Side-chain swaps in a nanobody against a Bacillota KH domain-containing protein

The starting design was a 115-residue nanobody (VHH), modelled against the strands and adjoining loops of a KH domain-containing protein from Bacillota. All structures and binding outcomes here were predicted by computation, and none was measured.

Target sequence: MVDYEKAVHGLIDPLVENPESIMIRELPGSTARDVTLLIVSEDKDTARLIGKRGSVANALREAIGIAGKADNSNIRIHLKFESFDESKKEAAE

Starting nanobody: QLQLVESGGGLVQAGGSMRLSCAASRNTILFLAGWHRQAPGKQRELVAKIADSRTFYADSVKGRFTISRDNTKNTVYLQMNSLKVEDTAVYYCAALANDDPDRYWGQGTQVTVSS

Predicted starting complex, target first:
Amino acid sequence: MVDYEKAVHGLIDPLVENPESIMIRELPGSTARDVTLLIVSEDKDTARLIGKRGSVANALREAIGIAGKADNSNIRIHLKFESFDESKKEAAE
Amino acid sequence: QLQLVESGGGLVQAGGSMRLSCAASRNTILFLAGWHRQAPGKQRELVAKIADSRTFYADSVKGRFTISRDNTKNTVYLQMNSLKVEDTAVYYCAALANDDPDRYWGQGTQVTVSS
């Protein structure tokens, strides 16, 4: 069974300024086969992990998807990014 | 579904203290929780956040407000001391629980600080 928290740390820790501040929580998803990994980081690091037009987040989701296929658990992993020290600015929804 | 219920708001004199509570509708742990406020005609702003033992405070409230969590009561608190008229706003609780991927908001509670 893949340790998805460790896998996500391996992918994102080199991309951020404060990897020691990252908190990852495994949460239930919308179905029994869906799991959400909530990634909480400092606001600047959250912006890096999302990237321009979501490009970094999409790459991270693809990488975790590959790890999920290699794992025979039939589980779909969803990544959710949250800032700890500031909410995202919402000029428009 | 998770419901968050704020309580503890009201009228208080400047320099006074007040504690807000935000209780979850079911037995859970409010992992990433915080308080926001919105004064009339202003944008909603983050006041404080708590995750595990880490806390964050807006500069305008640092040293005066304390966020805390009691997991045995499924409740997050905001202790507000040395209140100023500028603290007058509707205060909203927001949280994610350890068992639910969605973020939830409370209905809001009015805090009015009179001079």

Numbering runs sequentially along each chain, not by an antibody scheme, and residues are the nanobody's unless marked as the target's. In CDR1, F31 lay against target R25 and L38, and L32 against target V40 and E82. In CDR2, K49, A51, R54 and F56 gathered around target F84, while D52 paired with target R25. CDR3 placed L96 on target L38, P101 at target T36 and K80, and R103 at target E82. Framework L46 met target D85 and E86.

Each variant was made from, and compared with, the best design so far, called the reference.

1. The predicted effect of L32->K + A97->V on binding was strongly negative. L32 had rested on target V40 and E82, whereas A97 in CDR3 only grazed target L27. The variant could not be placed reliably. A charge beside the nonpolar valine may have been costly, but the two swaps were not separated.

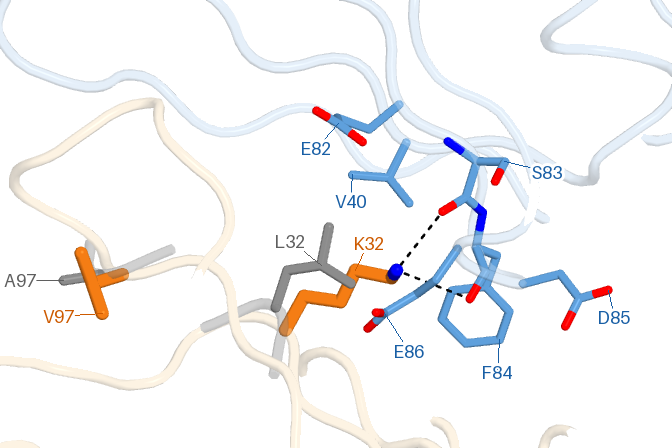
L32->K + A97->V near target V40 and E82 to E86, with old side chains in gray, new ones in orange and target residues in blue. Dashes in these pictures mark polar contacts in a single prediction; a bond that most other predictions lack is treated as absent in the text.

2. For L32->H + A97->F, the model expected binding to fall sharply. No dependable pose emerged. A polar ring may be a poor substitute for leucine against target V40, or the larger side chain at 97 may have lacked room near target L27.

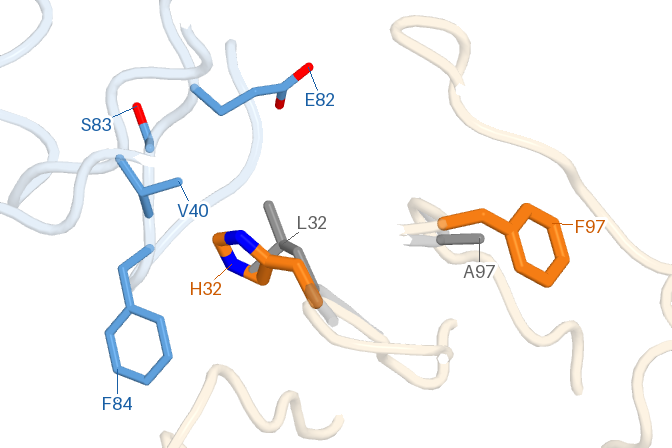
L32->H + A97->F laid onto the reference pose, with target V40, E82, S83 and F84.

3. The modelled interaction of the F56->Y + P101->I variant lost strength against the reference. F56 had lain against target F84 and D85, and P101 had touched target T36 while its backbone hydrogen-bonded to target K80. The new contacts were uncertain. Either the added hydroxyl or the loss of proline's rigidity could have been responsible.

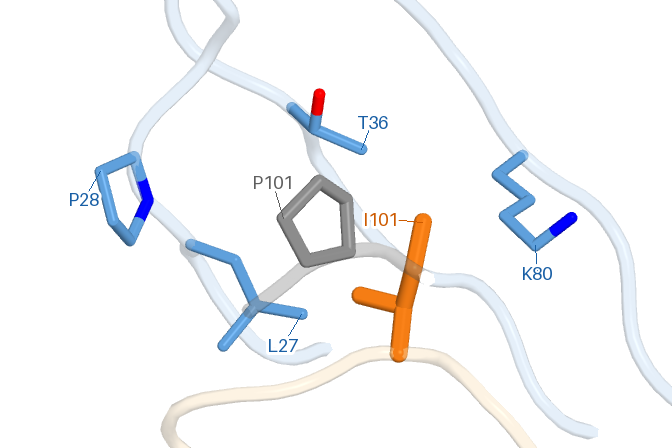
P101->I beside target L27, P28, T36 and K80.

4. With F56->G, predicted binding suffered. Glycine removed the ring that had covered target F84 and D85, and the model found no convincing placement. The loss probably reflected missing aromatic packing, perhaps together with a more flexible backbone.

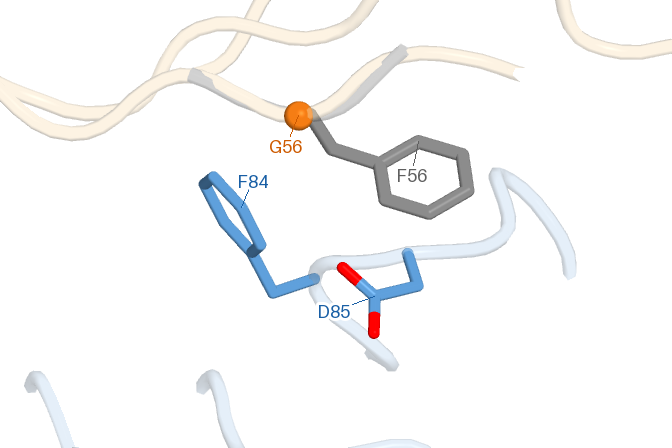
F56->G beside target F84 and D85.

5. The computed verdict on D52->V + R54->F was highly detrimental. D52 had formed a salt bridge with target R25. R54 had hydrogen-bonded to the backbone of target S21 and leaned on target S21, M23 and F84. The pose became unreliable, plausibly because neither nonpolar replacement could supply those polar bonds.

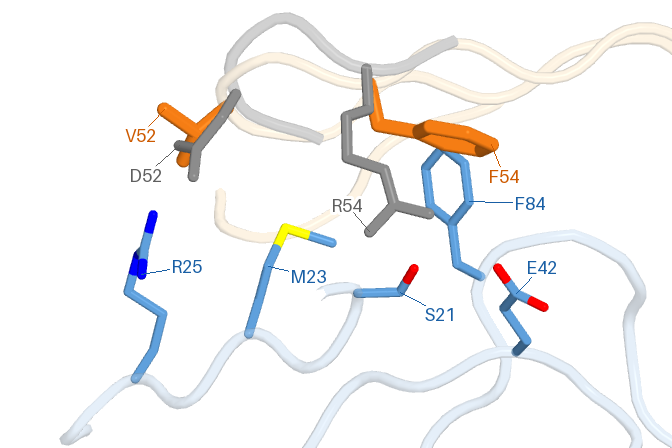
D52->V + R54->F laid onto the reference pose, with target S21, M23, R25, E42 and F84.

6. The effect of R54->L alone on predicted binding was strongly negative. Even with D52 retained, the nanobody had no well-defined position. Leucine is shorter than arginine and its side chain cannot donate a hydrogen bond, suggesting that the reach to the backbone of target S21 mattered.

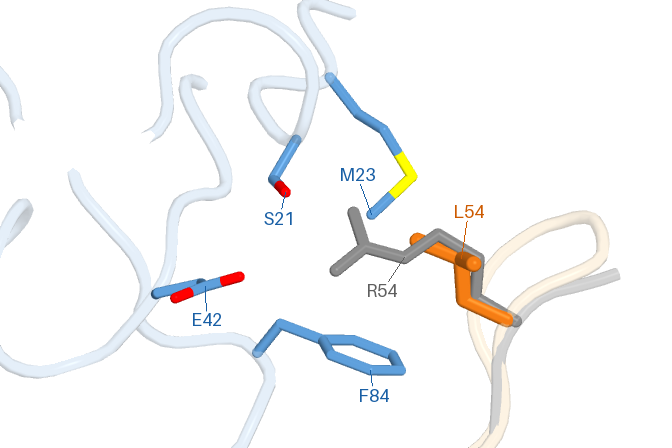
R54->L laid onto the reference pose, with target S21, M23, E42 and F84.

7. For F56->L + D99->S, binding was expected to fall. D99 in CDR3 had only brushed target L27 and P28, while F56 had made fuller contact with target F84 and D85. Loss of the flat ring seemed the likelier cause, although the paired swaps and an uncertain pose left this open.

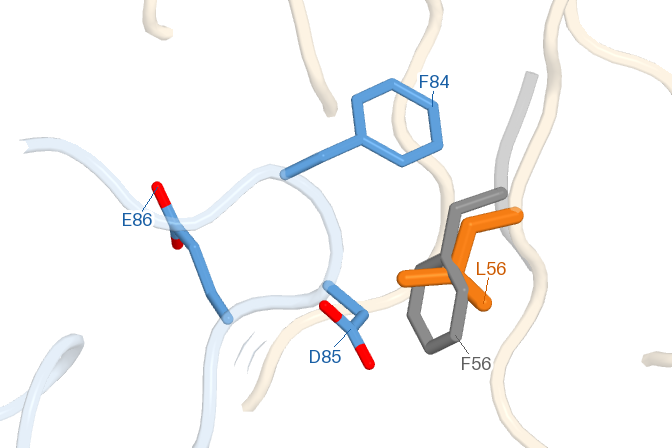
F56->L beside target F84, D85 and E86.

8. The F31->E variant made a weaker predicted interaction than the reference. F31 had covered target R25 and L38, and no trustworthy pose was found without it. Glutamate can in principle pair with arginine, but this patch appeared to prefer a broad nonpolar face.

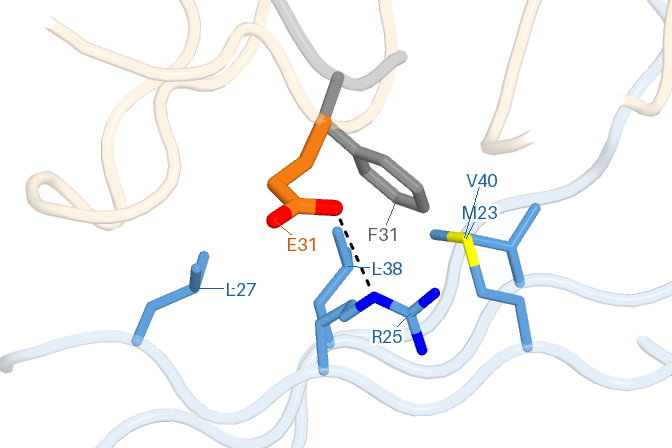
F31->E among target M23, R25, L27, L38 and V40.

9. With A51->L, predicted binding improved. Leucine kept alanine's contacts with target M23 and F84 and also reached target V40, probably filling spare hydrophobic space. R54 stopped packing against target S21 but kept its hydrogen bond there. This variant replaced the starting design as the reference.

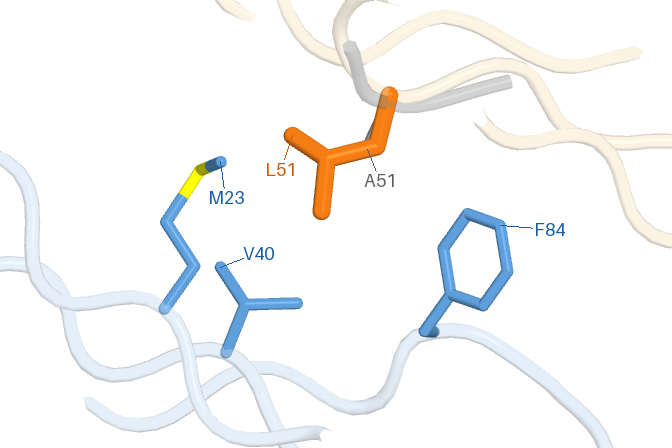
A51->L among target M23, V40 and F84.

10. The model judged F56->Y + N98->D highly detrimental. N98 in CDR3 had made only glancing contact with target L27 and P28, and the variant's placement was unresolved. Tyrosine at 56 had now appeared in two losses. Its hydroxyl may fit poorly near target F84 and D85, but it was never tested alone.

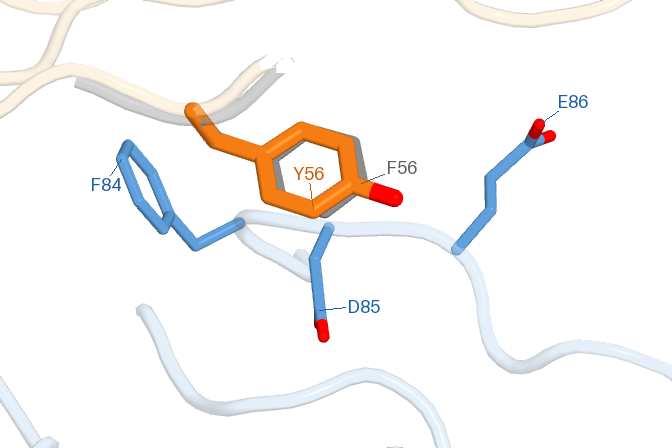
F56->Y laid onto the reference pose, with target F84, D85 and E86.

11. The computed effect of R54->H + D102->P was strongly negative. H54 merely grazed target M23, giving up the bond to target S21 and the packing against target F84. Position 102 in CDR3 lost its faint contact with target K80. The nanobody shifted, separating L46 from target E86, F56 from target D85 and P101 from target T36. This fitted an anchoring role for R54, though proline may also have distorted CDR3.

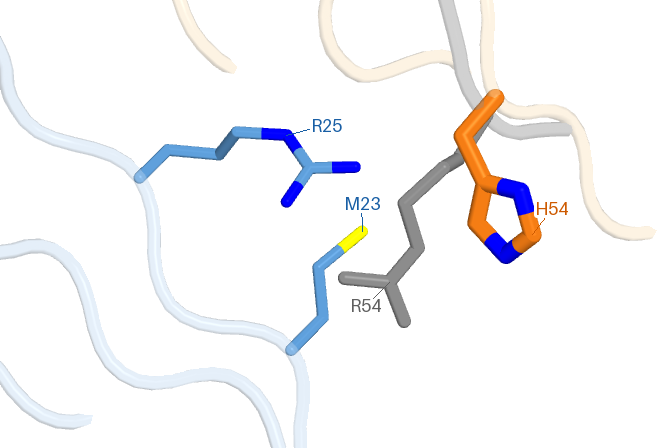
R54->H near target M23 and R25, with the reference nanobody laid onto the new pose.

12. For P101->D, the model expected binding to fall. Aspartate kept the packing against target T36 and the backbone bond to target K80, and added contact with target L27 and a hydrogen bond to target T36. The contacts did not explain the loss.

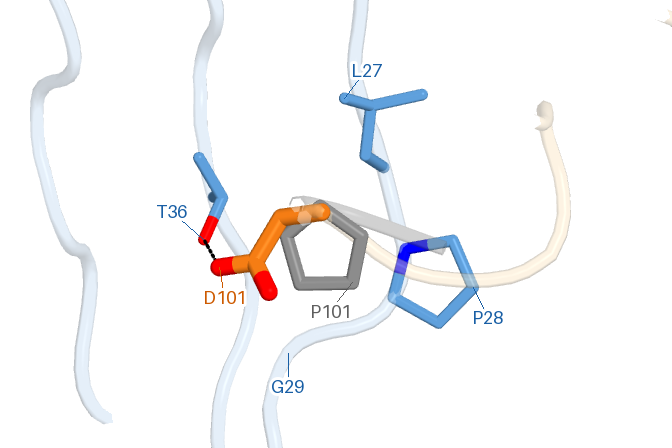
P101->D beside target L27, P28, G29 and T36.

13. The F56->G variant, this time carrying L51, lost much predicted strength against the reference. Removing the ring from target F84 and D85 again left the pose in doubt. The extra packing at 51 apparently could not stand in for it.

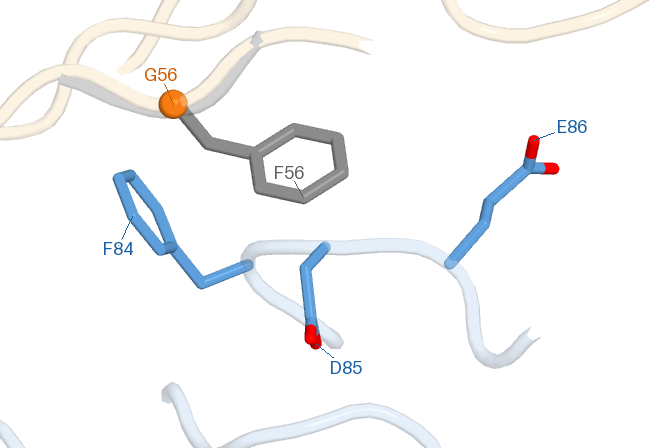
F56->G laid onto the reference pose, with target F84, D85 and E86.

14. With K49->Y, modelled binding suffered severely. K49 had run alongside target F84 and hydrogen-bonded to the backbone of target S83. The variant had no reliable placement, and a rigid ring presumably could not mimic lysine's flexible chain and charged tip.

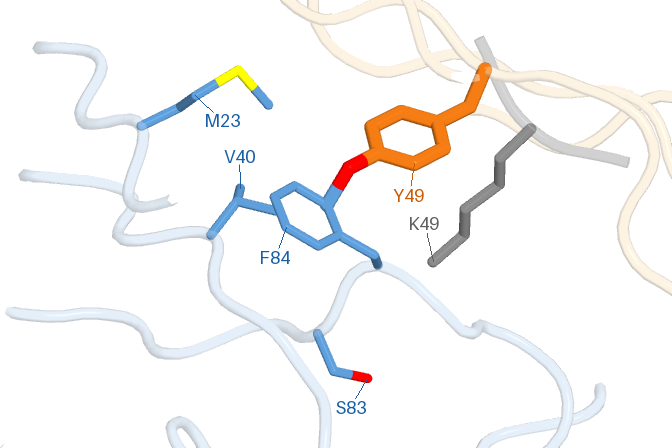
K49->Y among target M23, V40, S83 and F84.

15. The computed verdict on L96->F + D100->I was beneficial. F96 retained the contact with target L38 and extended to target E82, while D102 gained a salt bridge with target K80. Like the aspartate before it, I100 in CDR3 only skimmed target L27 and P28, so the larger ring seemed the likelier source of the gain. Both swaps passed into the reference.

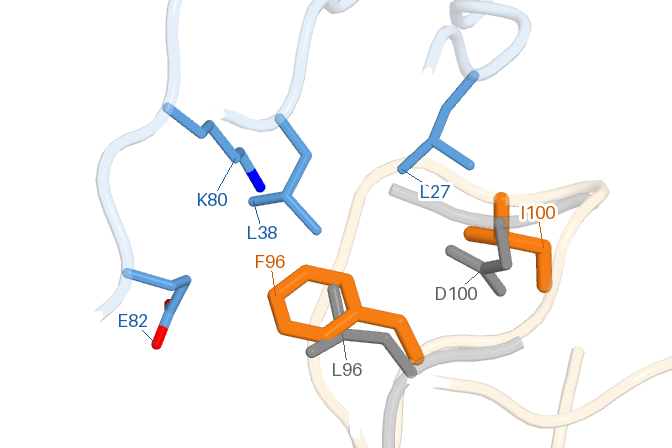
L96->F + D100->I with target L27, L38, K80 and E82.

16. The predicted effect of F31->E + K49->M was strongly negative. The swaps removed a ring that now covered target R25, L27 and L38, along with the amine that bonded to target S83. No credible pose remained. The drop was steeper than for F31->E alone, hinting at a cost for methionine, although the references differed.

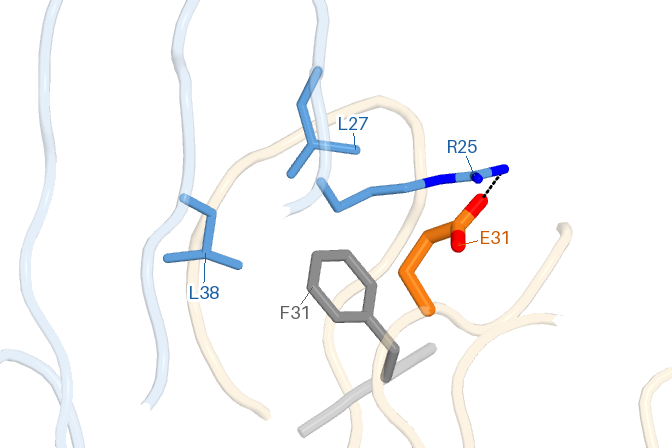
F31->E beside target R25, L27 and L38.

17. For I100->D, the model expected binding to rise. Both residues scarcely met target L27 and P28, so the contacts offered no explanation, though aspartate may better suit a loop position near solvent. This variant became the reference. It differed from variant 9 only by L96->F, which isolated that swap as favorable.

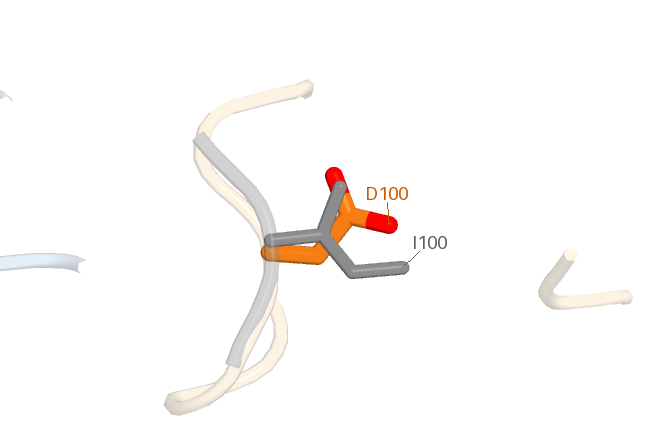
I100->D, with no target residue close enough to be drawn.

18. The modelled interaction of the L32->M + K49->L variant was far weaker than that of the reference. Its pose could not be established. Leucine lacked the amine that had bonded to target S83, in keeping with the other losses at 49, but methionine may also have disturbed the fit against target V40 and E82.

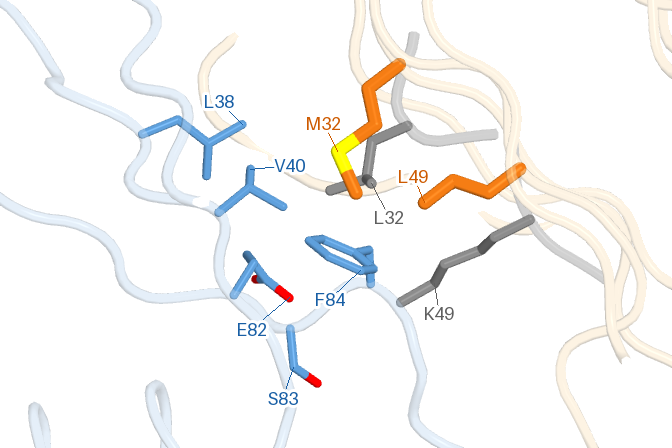
L32->M + K49->L with target L38, V40, E82, S83 and F84.

19. With T55->L + P101->D, predicted binding improved, and both swaps were kept. Position 55 in CDR2 only brushed target F84 before and after. D101 made the contacts with target L27, T36 and K80 seen in variant 12, plus a salt bridge to target K80. That bridge may have helped, but because P101->D had lost on its own, the gain could have depended on L55 or on the F96 now present.

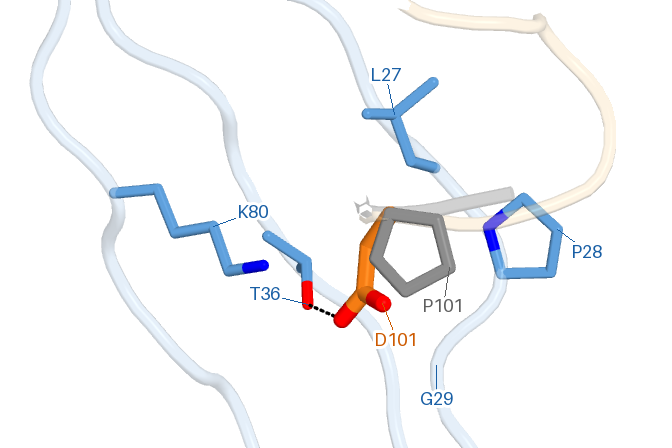
P101->D beside target L27, P28, G29, T36 and K80.

Variant 19 was the best design overall, carrying A51->L + T55->L + L96->F + P101->D. Its predicted binding was far better than that of the start. Its interface was modelled with confidence and also included a salt bridge from framework D59 to target K88 and a backbone hydrogen bond from L46 to target E86.

Final nanobody: QLQLVESGGGLVQAGGSMRLSCAASRNTILFLAGWHRQAPGKQRELVAKILDSRLFYADSVKGRFTISRDNTKNTVYLQMNSLKVEDTAVYYCAAFANDDDDRYWGQGTQVTVSS

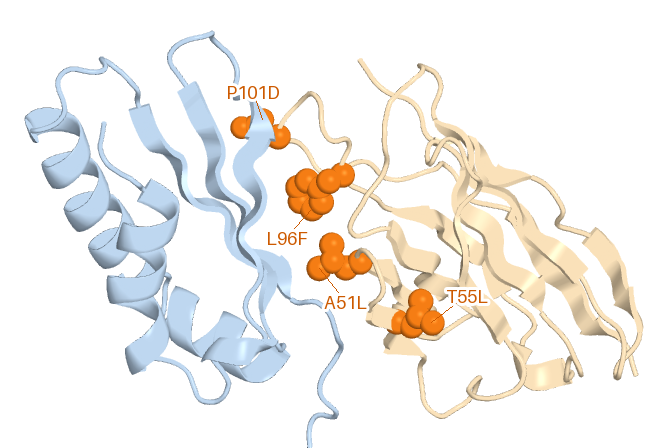
The whole final complex, with the target in pale blue, the nanobody in pale orange and the side chains that differ from the start as orange spheres.

The predictions favored a binder that covered the target's nonpolar strand surface and the nearby target F84. Larger hydrophobic side chains helped where they reached an additional partner: leucine at 51 spanned target M23, V40 and F84, and phenylalanine at 96 spanned target L38 and E82. Phenylalanine remained the preferred residue at 31 and 56, as did leucine at 32, although 32 was only changed in paired swaps.

Around that core, the predictions favored long basic side chains at 49 and 54, bonded to the backbone of target S83 and S21. The best design also matched charges, with D52 at target R25, R103 at target E82, and D101 and D102 at target K80, though the value of D101 depended on context. The predictions argued against replacing K49 or R54 with nonpolar or aromatic residues, putting an acid at 31, removing the ring at 56, and placing a hydrophobic residue at 100, where it found little to pack against.